Q: The target is a phosphotyrosine protein phosphatase I domain-containing protein from Alteromonadales: MNILFLCTANIQRSKTAEELFRAANKKHQYKSAGLSSKYVQKANSTLCNEEMLKWADRIYVFEQQHIDRIKEHTGDVYLPKITNLNIPDNYQYFQRELVLLLFEGTSLFH

The starting binder is an antibody Fv: VH: QITLKESGPTLVKPTQTLTLTCTVSGFSVASYNVNWIRQPPGKALEWLGVIYGDGRKFYNAAFMSRLTITKDNSKNQVVLTMNNMDPVDTATYYCARLNYLPSPDNNHYWGQGTLVTVSS VL: DIQMTQSPSSLSASVGDRVTITCKASQDDIEELAWYQQKPGKAPKLLIYDVSLRATGVPDRFSGSGYGTDFTFTISSLQPEDIATYFCQQGDSKPYTFGQGTKLEIK

The two are predicted to dock like this:
């Protein structure tokens, strides 16, 4: 499957998820991106585009605001692919608790 | 190819109701949002409202008392209804799909617009 | 509602000139700022979105910048086909609102 992780800036949550599962489960293709042009530019990370949404078979987001932004820009077409992990923006890159929440929330075990 | 086309009367008398139809091709109005925007001659664009793929609506409060946006998913059409037209409502009316995410296929799609004149 | 104030209202320039148009928002932290080109009798065409990102197929001479409330649209070398009216638009809060436009003419 093609799996996409989206958060605001693509620094902590979505970047951890992509790199974690790319190493832990080689059966899938993984990408991550940020939804805010401002914070992505500041962080020099990857900005989400619609081609990534089309490419994905499954999309993981971290907050309701991520769903709201996608819906506002591309409507409902991608919503069936989206699962909200409900992981707040207060974890560091590869923080142990974040890793555990990602394994629990995605069922992408090895 | 994505297209939107506005159709309806070009002349309306004061107090009458305007009904415009946006006929959409290349995407489903059941899945994507459609916006209505107008432009009075020589003036700024005015956003009127949006209908979402799931049928929810959001109207500009300035027009909310006389504006209705509906759709027919089977015909792939979105309908604008504006009651109690006045000469100040003379404008070119557009339907548009406004998509701000990066895309190789140009994110915004506008109809060609239809000029509606409100006069006696 | 967020007010968008554009400056100047009209502008005359020569082919090859650098052209700058500004837009000021009445509220801070605008992130979804767009610039449109509109030629007479045509629908607006998106040039710039999210302050600085060019829409697909838009030439490199068009650029956007800015932060907070103050935004700038630039044509680095004006071409004859750039005769149009240019608008900014905020997409951060409904109702979406537009600048009053800048009419650009060639001397």

How does it sit on the target?

A: Every structure and effect described here is predicted, and none is measured. HC and LC mark the antibody's heavy and light chains, each numbered sequentially. CDR-H1 and CDR-H2 lie along target K71 to V77, while CDR-H3 reaches from target H73 across to N49, E50 and E51. LC E32 and LC D50 form salt bridges with target R69, and LC K94 pairs with target E72. This design is our first template.

Q: Does HC P104E, in CDR-H3, do anything to binding?

A: Yes, it is predicted to strengthen it, and this mutant becomes the template. Glutamate still rests against target E51 and adds a backbone hydrogen bond to it. Gaining the backbone NH that proline lacks may outweigh the neighbouring negative charges.

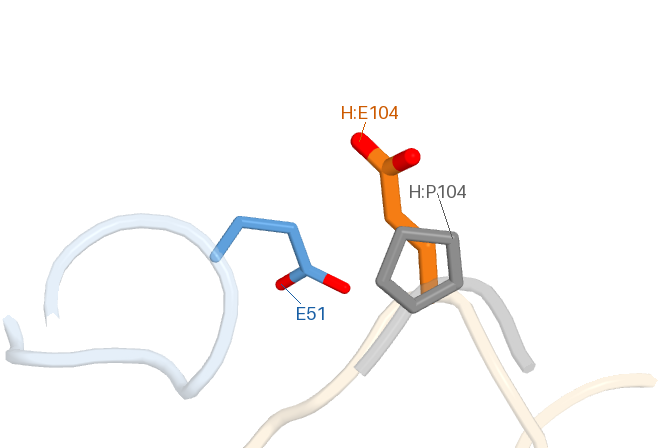
HC P104E beside target E51, with the old side chain gray, the new one orange and the target blue. Throughout, dashed lines are the polar contacts of just the one model drawn; a bond that most other predictions lack is treated as absent in the text.

Q: What happens to affinity with HC P102W?

A: Predicted affinity falls sharply, so proline stays. It lies against target L47 and N49 and bonds backbone to backbone with E50. Tryptophan trades these for target L35, C48, L53, I70 and H73, while HC L101 loses its previous packing. The bulky ring probably rearranges the loop.

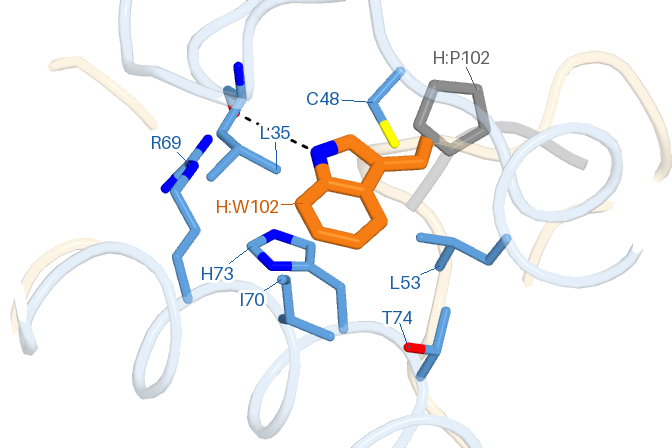
HC P102W with target L35, C48, L53, R69, I70, H73 and T74.

Q: Is HC N99L + HC S103G a gain, a loss or neutral?

A: A predicted loss, so the template stands. In it, HC N99 hydrogen-bonds to the backbone of target H73, whereas leucine only packs against H73 and T74. Glycine removes the hydrogen bond from HC S103 to target E51. Either replacement could be responsible.

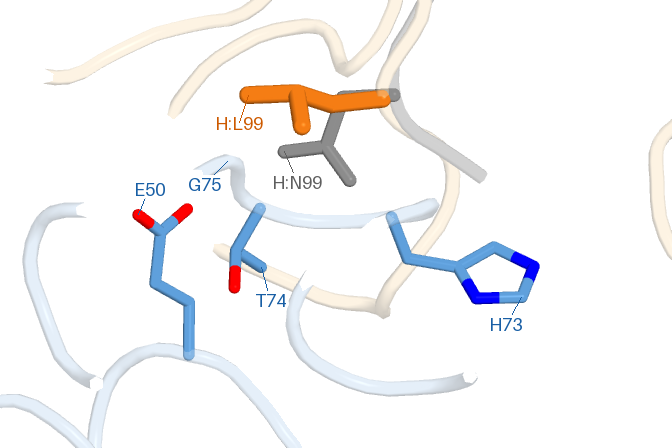
HC N99L with target E50, H73, T74 and G75.

Q: How would you characterise HC P102E + LC E32D?

A: Very unfavourable in the model, and neither is kept. HC E102 retains the backbone bond to target E50 but loses proline's packing. In CDR-L1, the shorter LC D32 still pairs with target R69 but no longer bonds to H73. LC D50 also loses its bonds to target S37 and R69.

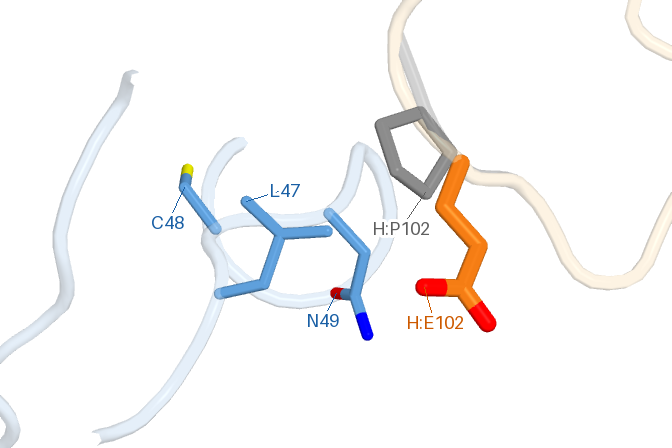
HC P102E with target L47, C48 and N49.

Q: Is binding lost with HC R56E + HC Y100H?

A: No, a gain is predicted, and both enter the template. In CDR-H2, HC R56 holds a positive charge near target K71, and glutamate turns that into a salt bridge. HC H100 keeps tyrosine's packing and backbone bond with target H73, and HC S103 gains a bond to target E50. Charge reversal is the likelier explanation, though it is not isolated.

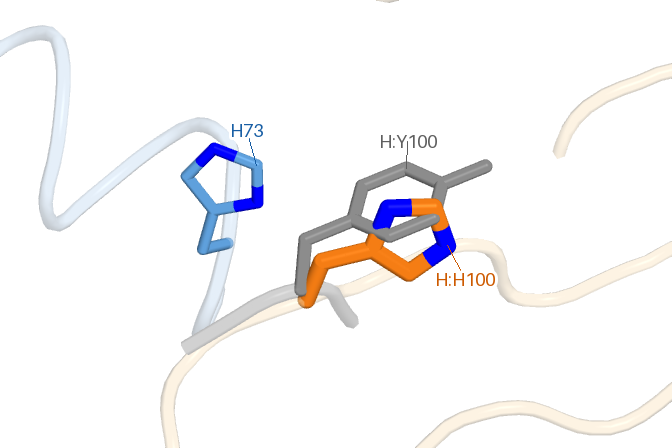
HC Y100H beside target H73.

Q: How does HC L101F compare with the template?

A: It probably matches it, so leucine stays. The ring keeps leucine's contacts and adds target L35, C48 and H73, but polar links from HC N99, S103 and D105 disappear. These changes may cancel out.

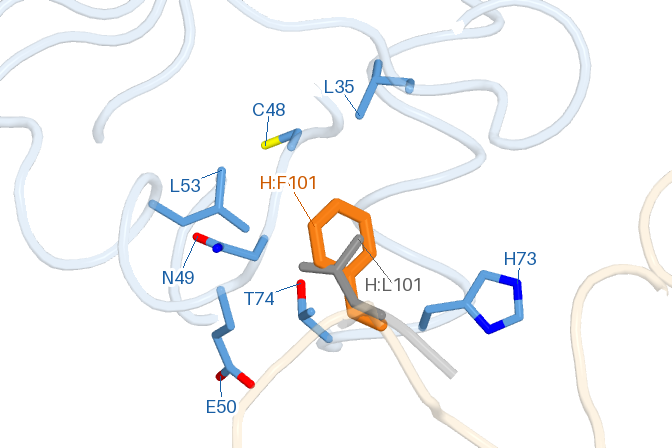
HC L101F with target L35, C48, N49, E50, L53, H73 and T74.

Q: Does HC S31L, in CDR-H1, affect binding at all?

A: Yes, modelled binding strengthens, and the replacement is carried forward. The backbone bond to target D76 remains, and leucine packs against V77, which serine does not do in the template. Covering that nonpolar side chain plausibly explains the gain.

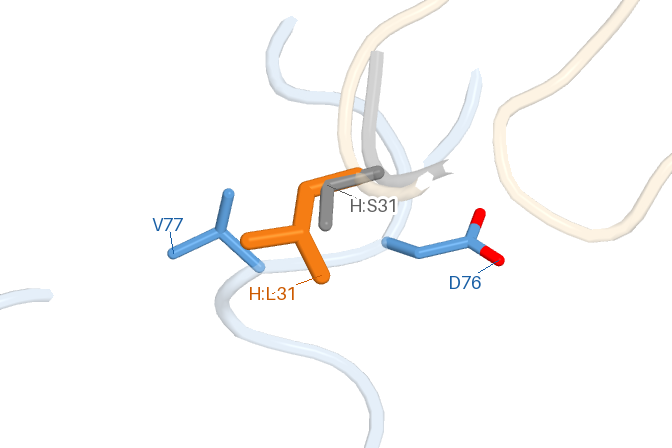
HC S31L beside target D76 and V77.

Q: What happens to affinity with HC V34I, in the same loop?

A: It is predicted to hold about steady, and the template is unchanged. Neither valine nor isoleucine makes lasting contact with the target.

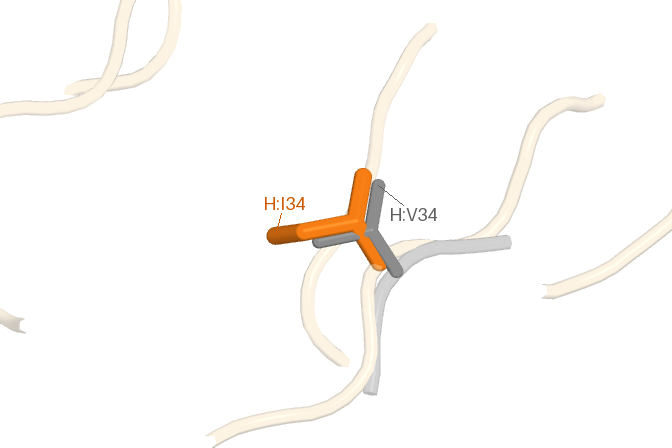
HC V34I, with no target residue near enough to be drawn.

Q: Gain, loss or neutral for its neighbour, HC N33E?

A: A large predicted loss, so asparagine stays. It hydrogen-bonds to the backbone of target K71 and E72. The mutant cannot be placed reliably, so its contacts are unknown. One inference is that this backbone needs a hydrogen-bond donor, which asparagine's amide offers and a carboxylate does not.

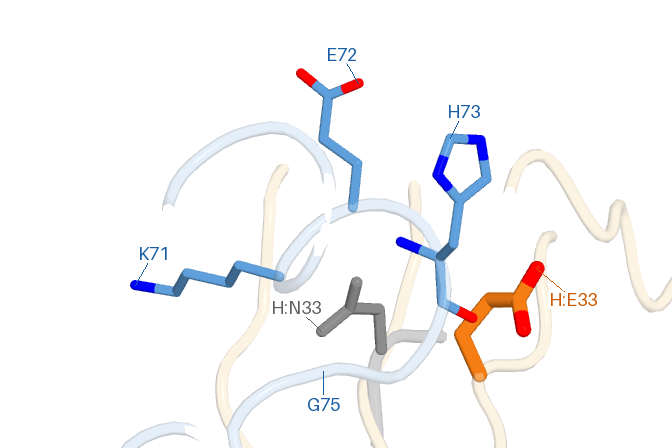
HC N33E with target K71, E72, H73 and G75.

Q: How would you describe the effect of HC E104Y + LC D50K?

A: Binding is expected to suffer badly, and the pair is dropped. In CDR-L2, LC D50 hydrogen-bonds to target S37 and pairs with R69. Lysine loses both interactions and puts a positive charge beside that arginine. HC Y104 still touches target E51 but lacks the backbone bond. Both may contribute, and new bonds from LC E31 to target S37 and R69 apparently cannot compensate.

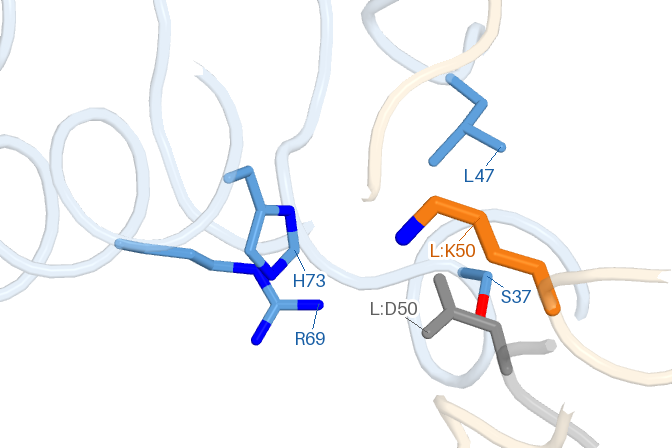
LC D50K with target S37, L47, R69 and H73.

Q: Is binding lost with HC Y52N + HC S103T?

A: Yes, predicted binding declines, so the template stands. In CDR-H2, HC Y52 lies against target K71 and E72 and hydrogen-bonds to E72, while the smaller asparagine keeps only the K71 contact. HC T103 bonds to target E51 instead of E50. Losing tyrosine's reach may matter, but the effects are not separated.

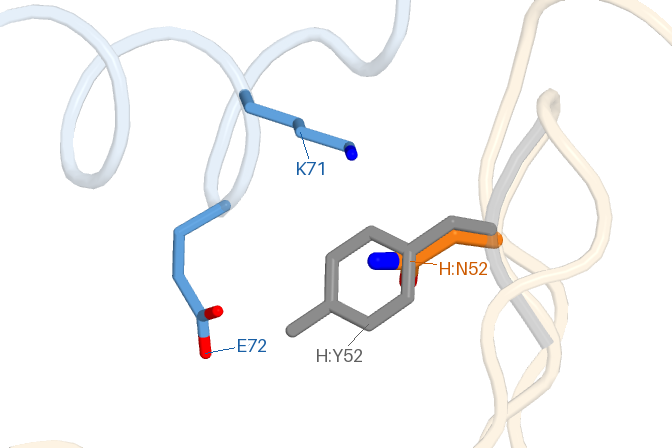
HC Y52N beside target K71 and E72.

Q: How does LC L53S, in CDR-L2, fare against the template?

A: It probably underperforms by a wide margin, and leucine stays. Leucine only grazes target S37, Q41 and L47, and serine has no persistent contact, which hardly explains so large an effect. HC S103, E104 and D105 also lose contacts, suggesting that leucine helps position CDR-H3.

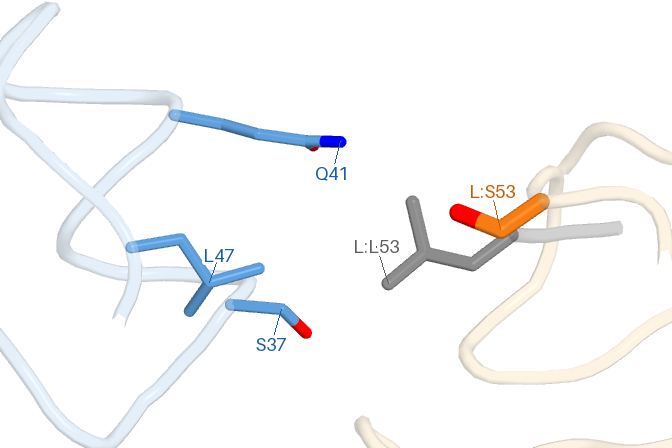
LC L53S with target S37, Q41 and L47.

Q: Does HC S103G do anything on its own?

A: Yes, it weakens computed binding and is not kept. Serine's hydrogen bond to target E50 goes, and glycine merely brushes N49 and E50. HC E104 also stops packing against target E51, and HC D105 loses its salt bridge to target K54. The missing hydroxyl and added flexibility may loosen the loop.

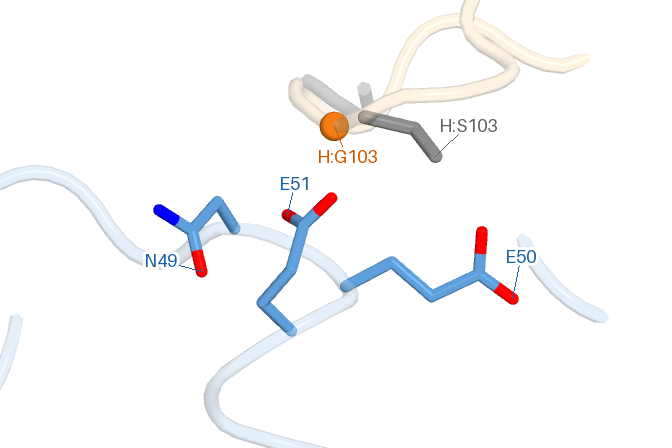
HC S103G with target N49, E50 and E51.

Q: What happens to affinity with HC N107K + HC H108D, near the end of CDR-H3?

A: Predicted affinity rises, and this mutant becomes the template. HC N107 only skims target E50, and neither HC H108 nor the new residues contact the target steadily. The links from HC S103 to target E50 and HC D105 to target K54 are actually lost, so the contacts do not explain the gain.

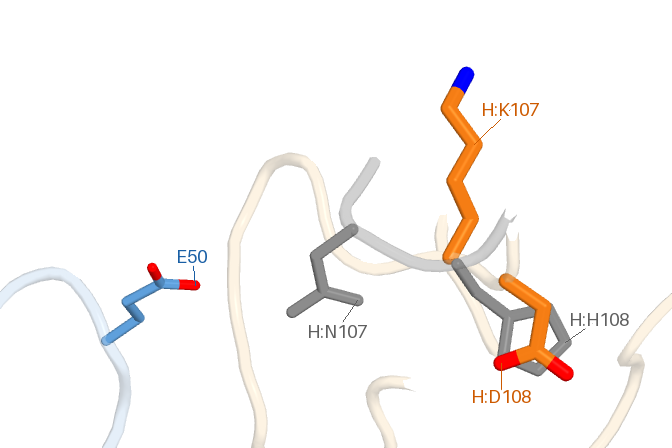
HC N107K + HC H108D with target E50.

Q: Would you label HC D54I + HC E104L a gain, a loss or neutral?

A: A predicted loss, and neither is adopted. In CDR-H2, isoleucine keeps the backbone bond to target D76 and removes a like charge beside it, but gives up the salt bridge to K71. HC L104 keeps both packing and backbone bond with target E51. That makes the salt bridge the likelier cause, without proving it.

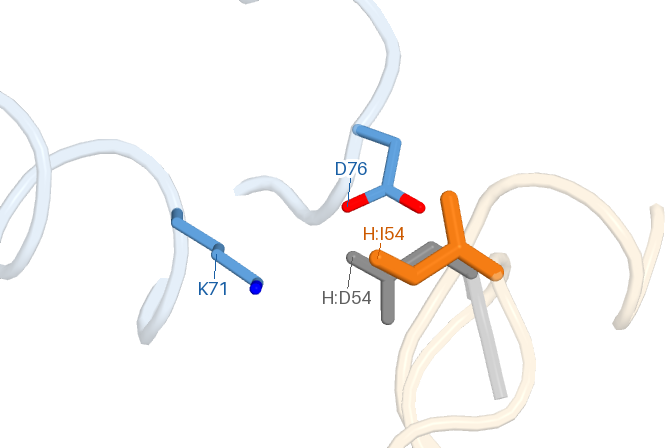
HC D54I beside target K71 and D76.

Q: How would you characterise HC L31V + HC Y32T?

A: About neutral in the predictions, so the template stays. Valine preserves leucine's contacts with target D76 and V77. Threonine gives up tyrosine's packing against target T74 and V77 and only brushes G75 and V77, so the ring seems dispensable in this pairing.

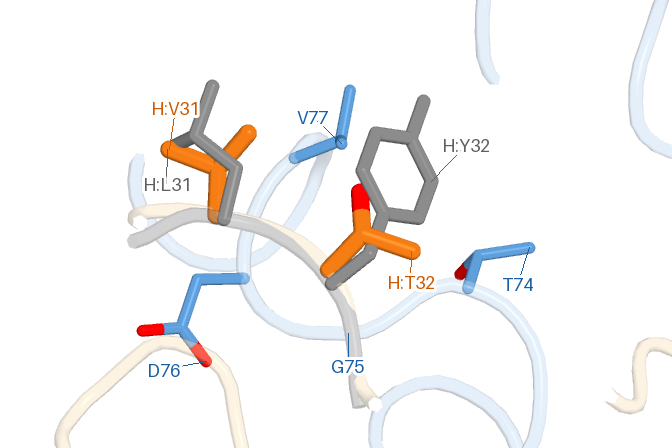
HC L31V + HC Y32T with target T74, G75, D76 and V77.

Q: Which design is best overall?

A: The one carrying HC S31L + R56E + Y100H + P104E + N107K + H108D, with LC unchanged: VH: QITLKESGPTLVKPTQTLTLTCTVSGFSVALYNVNWIRQPPGKALEWLGVIYGDGEKFYNAAFMSRLTITKDNSKNQVVLTMNNMDPVDTATYYCARLNHLPSEDNKDYWGQGTLVTVSS VL: DIQMTQSPSSLSASVGDRVTITCKASQDDIEELAWYQQKPGKAPKLLIYDVSLRATGVPDRFSGSGYGTDFTFTISSLQPEDIATYFCQQGDSKPYTFGQGTKLEIK

It is predicted to bind far better than the starting design, and its interface is modelled with confidence.

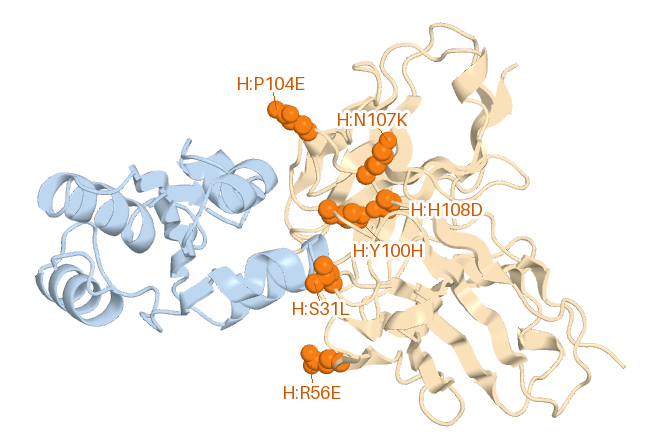
The final complex, with the target pale blue, the binder pale orange and side chains that differ from the start as orange spheres.

Q: What does this target want from a binder?

A: The predictions favour complementary charges along the target helix bearing R69, K71 and E72. Acidic LC E32 and D50 face the arginine, acidic HC D54 and E56 face the lysine, and LC K94 meets the glutamate alongside the tyrosines HC Y52 and LC Y96. Much of this rests on modelled contacts or paired replacements. Single replacements support an amide at HC 33 for the target backbone, a nonpolar side chain at HC 31 against target V77, and leucine at LC 53.

Near target E50 and E51, the predictions favour proline at HC 102, serine at HC 103 and a residue at HC 104 that makes the backbone hydrogen bond, as glutamate does. They also favour HC K107 with HC D108, for reasons that remain unclear.

They argue against positive charge facing target R69 or K71, glutamate at HC 33, a bulky ring at HC 102 and glycine at HC 103. Extra packing in CDR-H3 brings no predicted benefit where it displaces the loop's hydrogen bonds.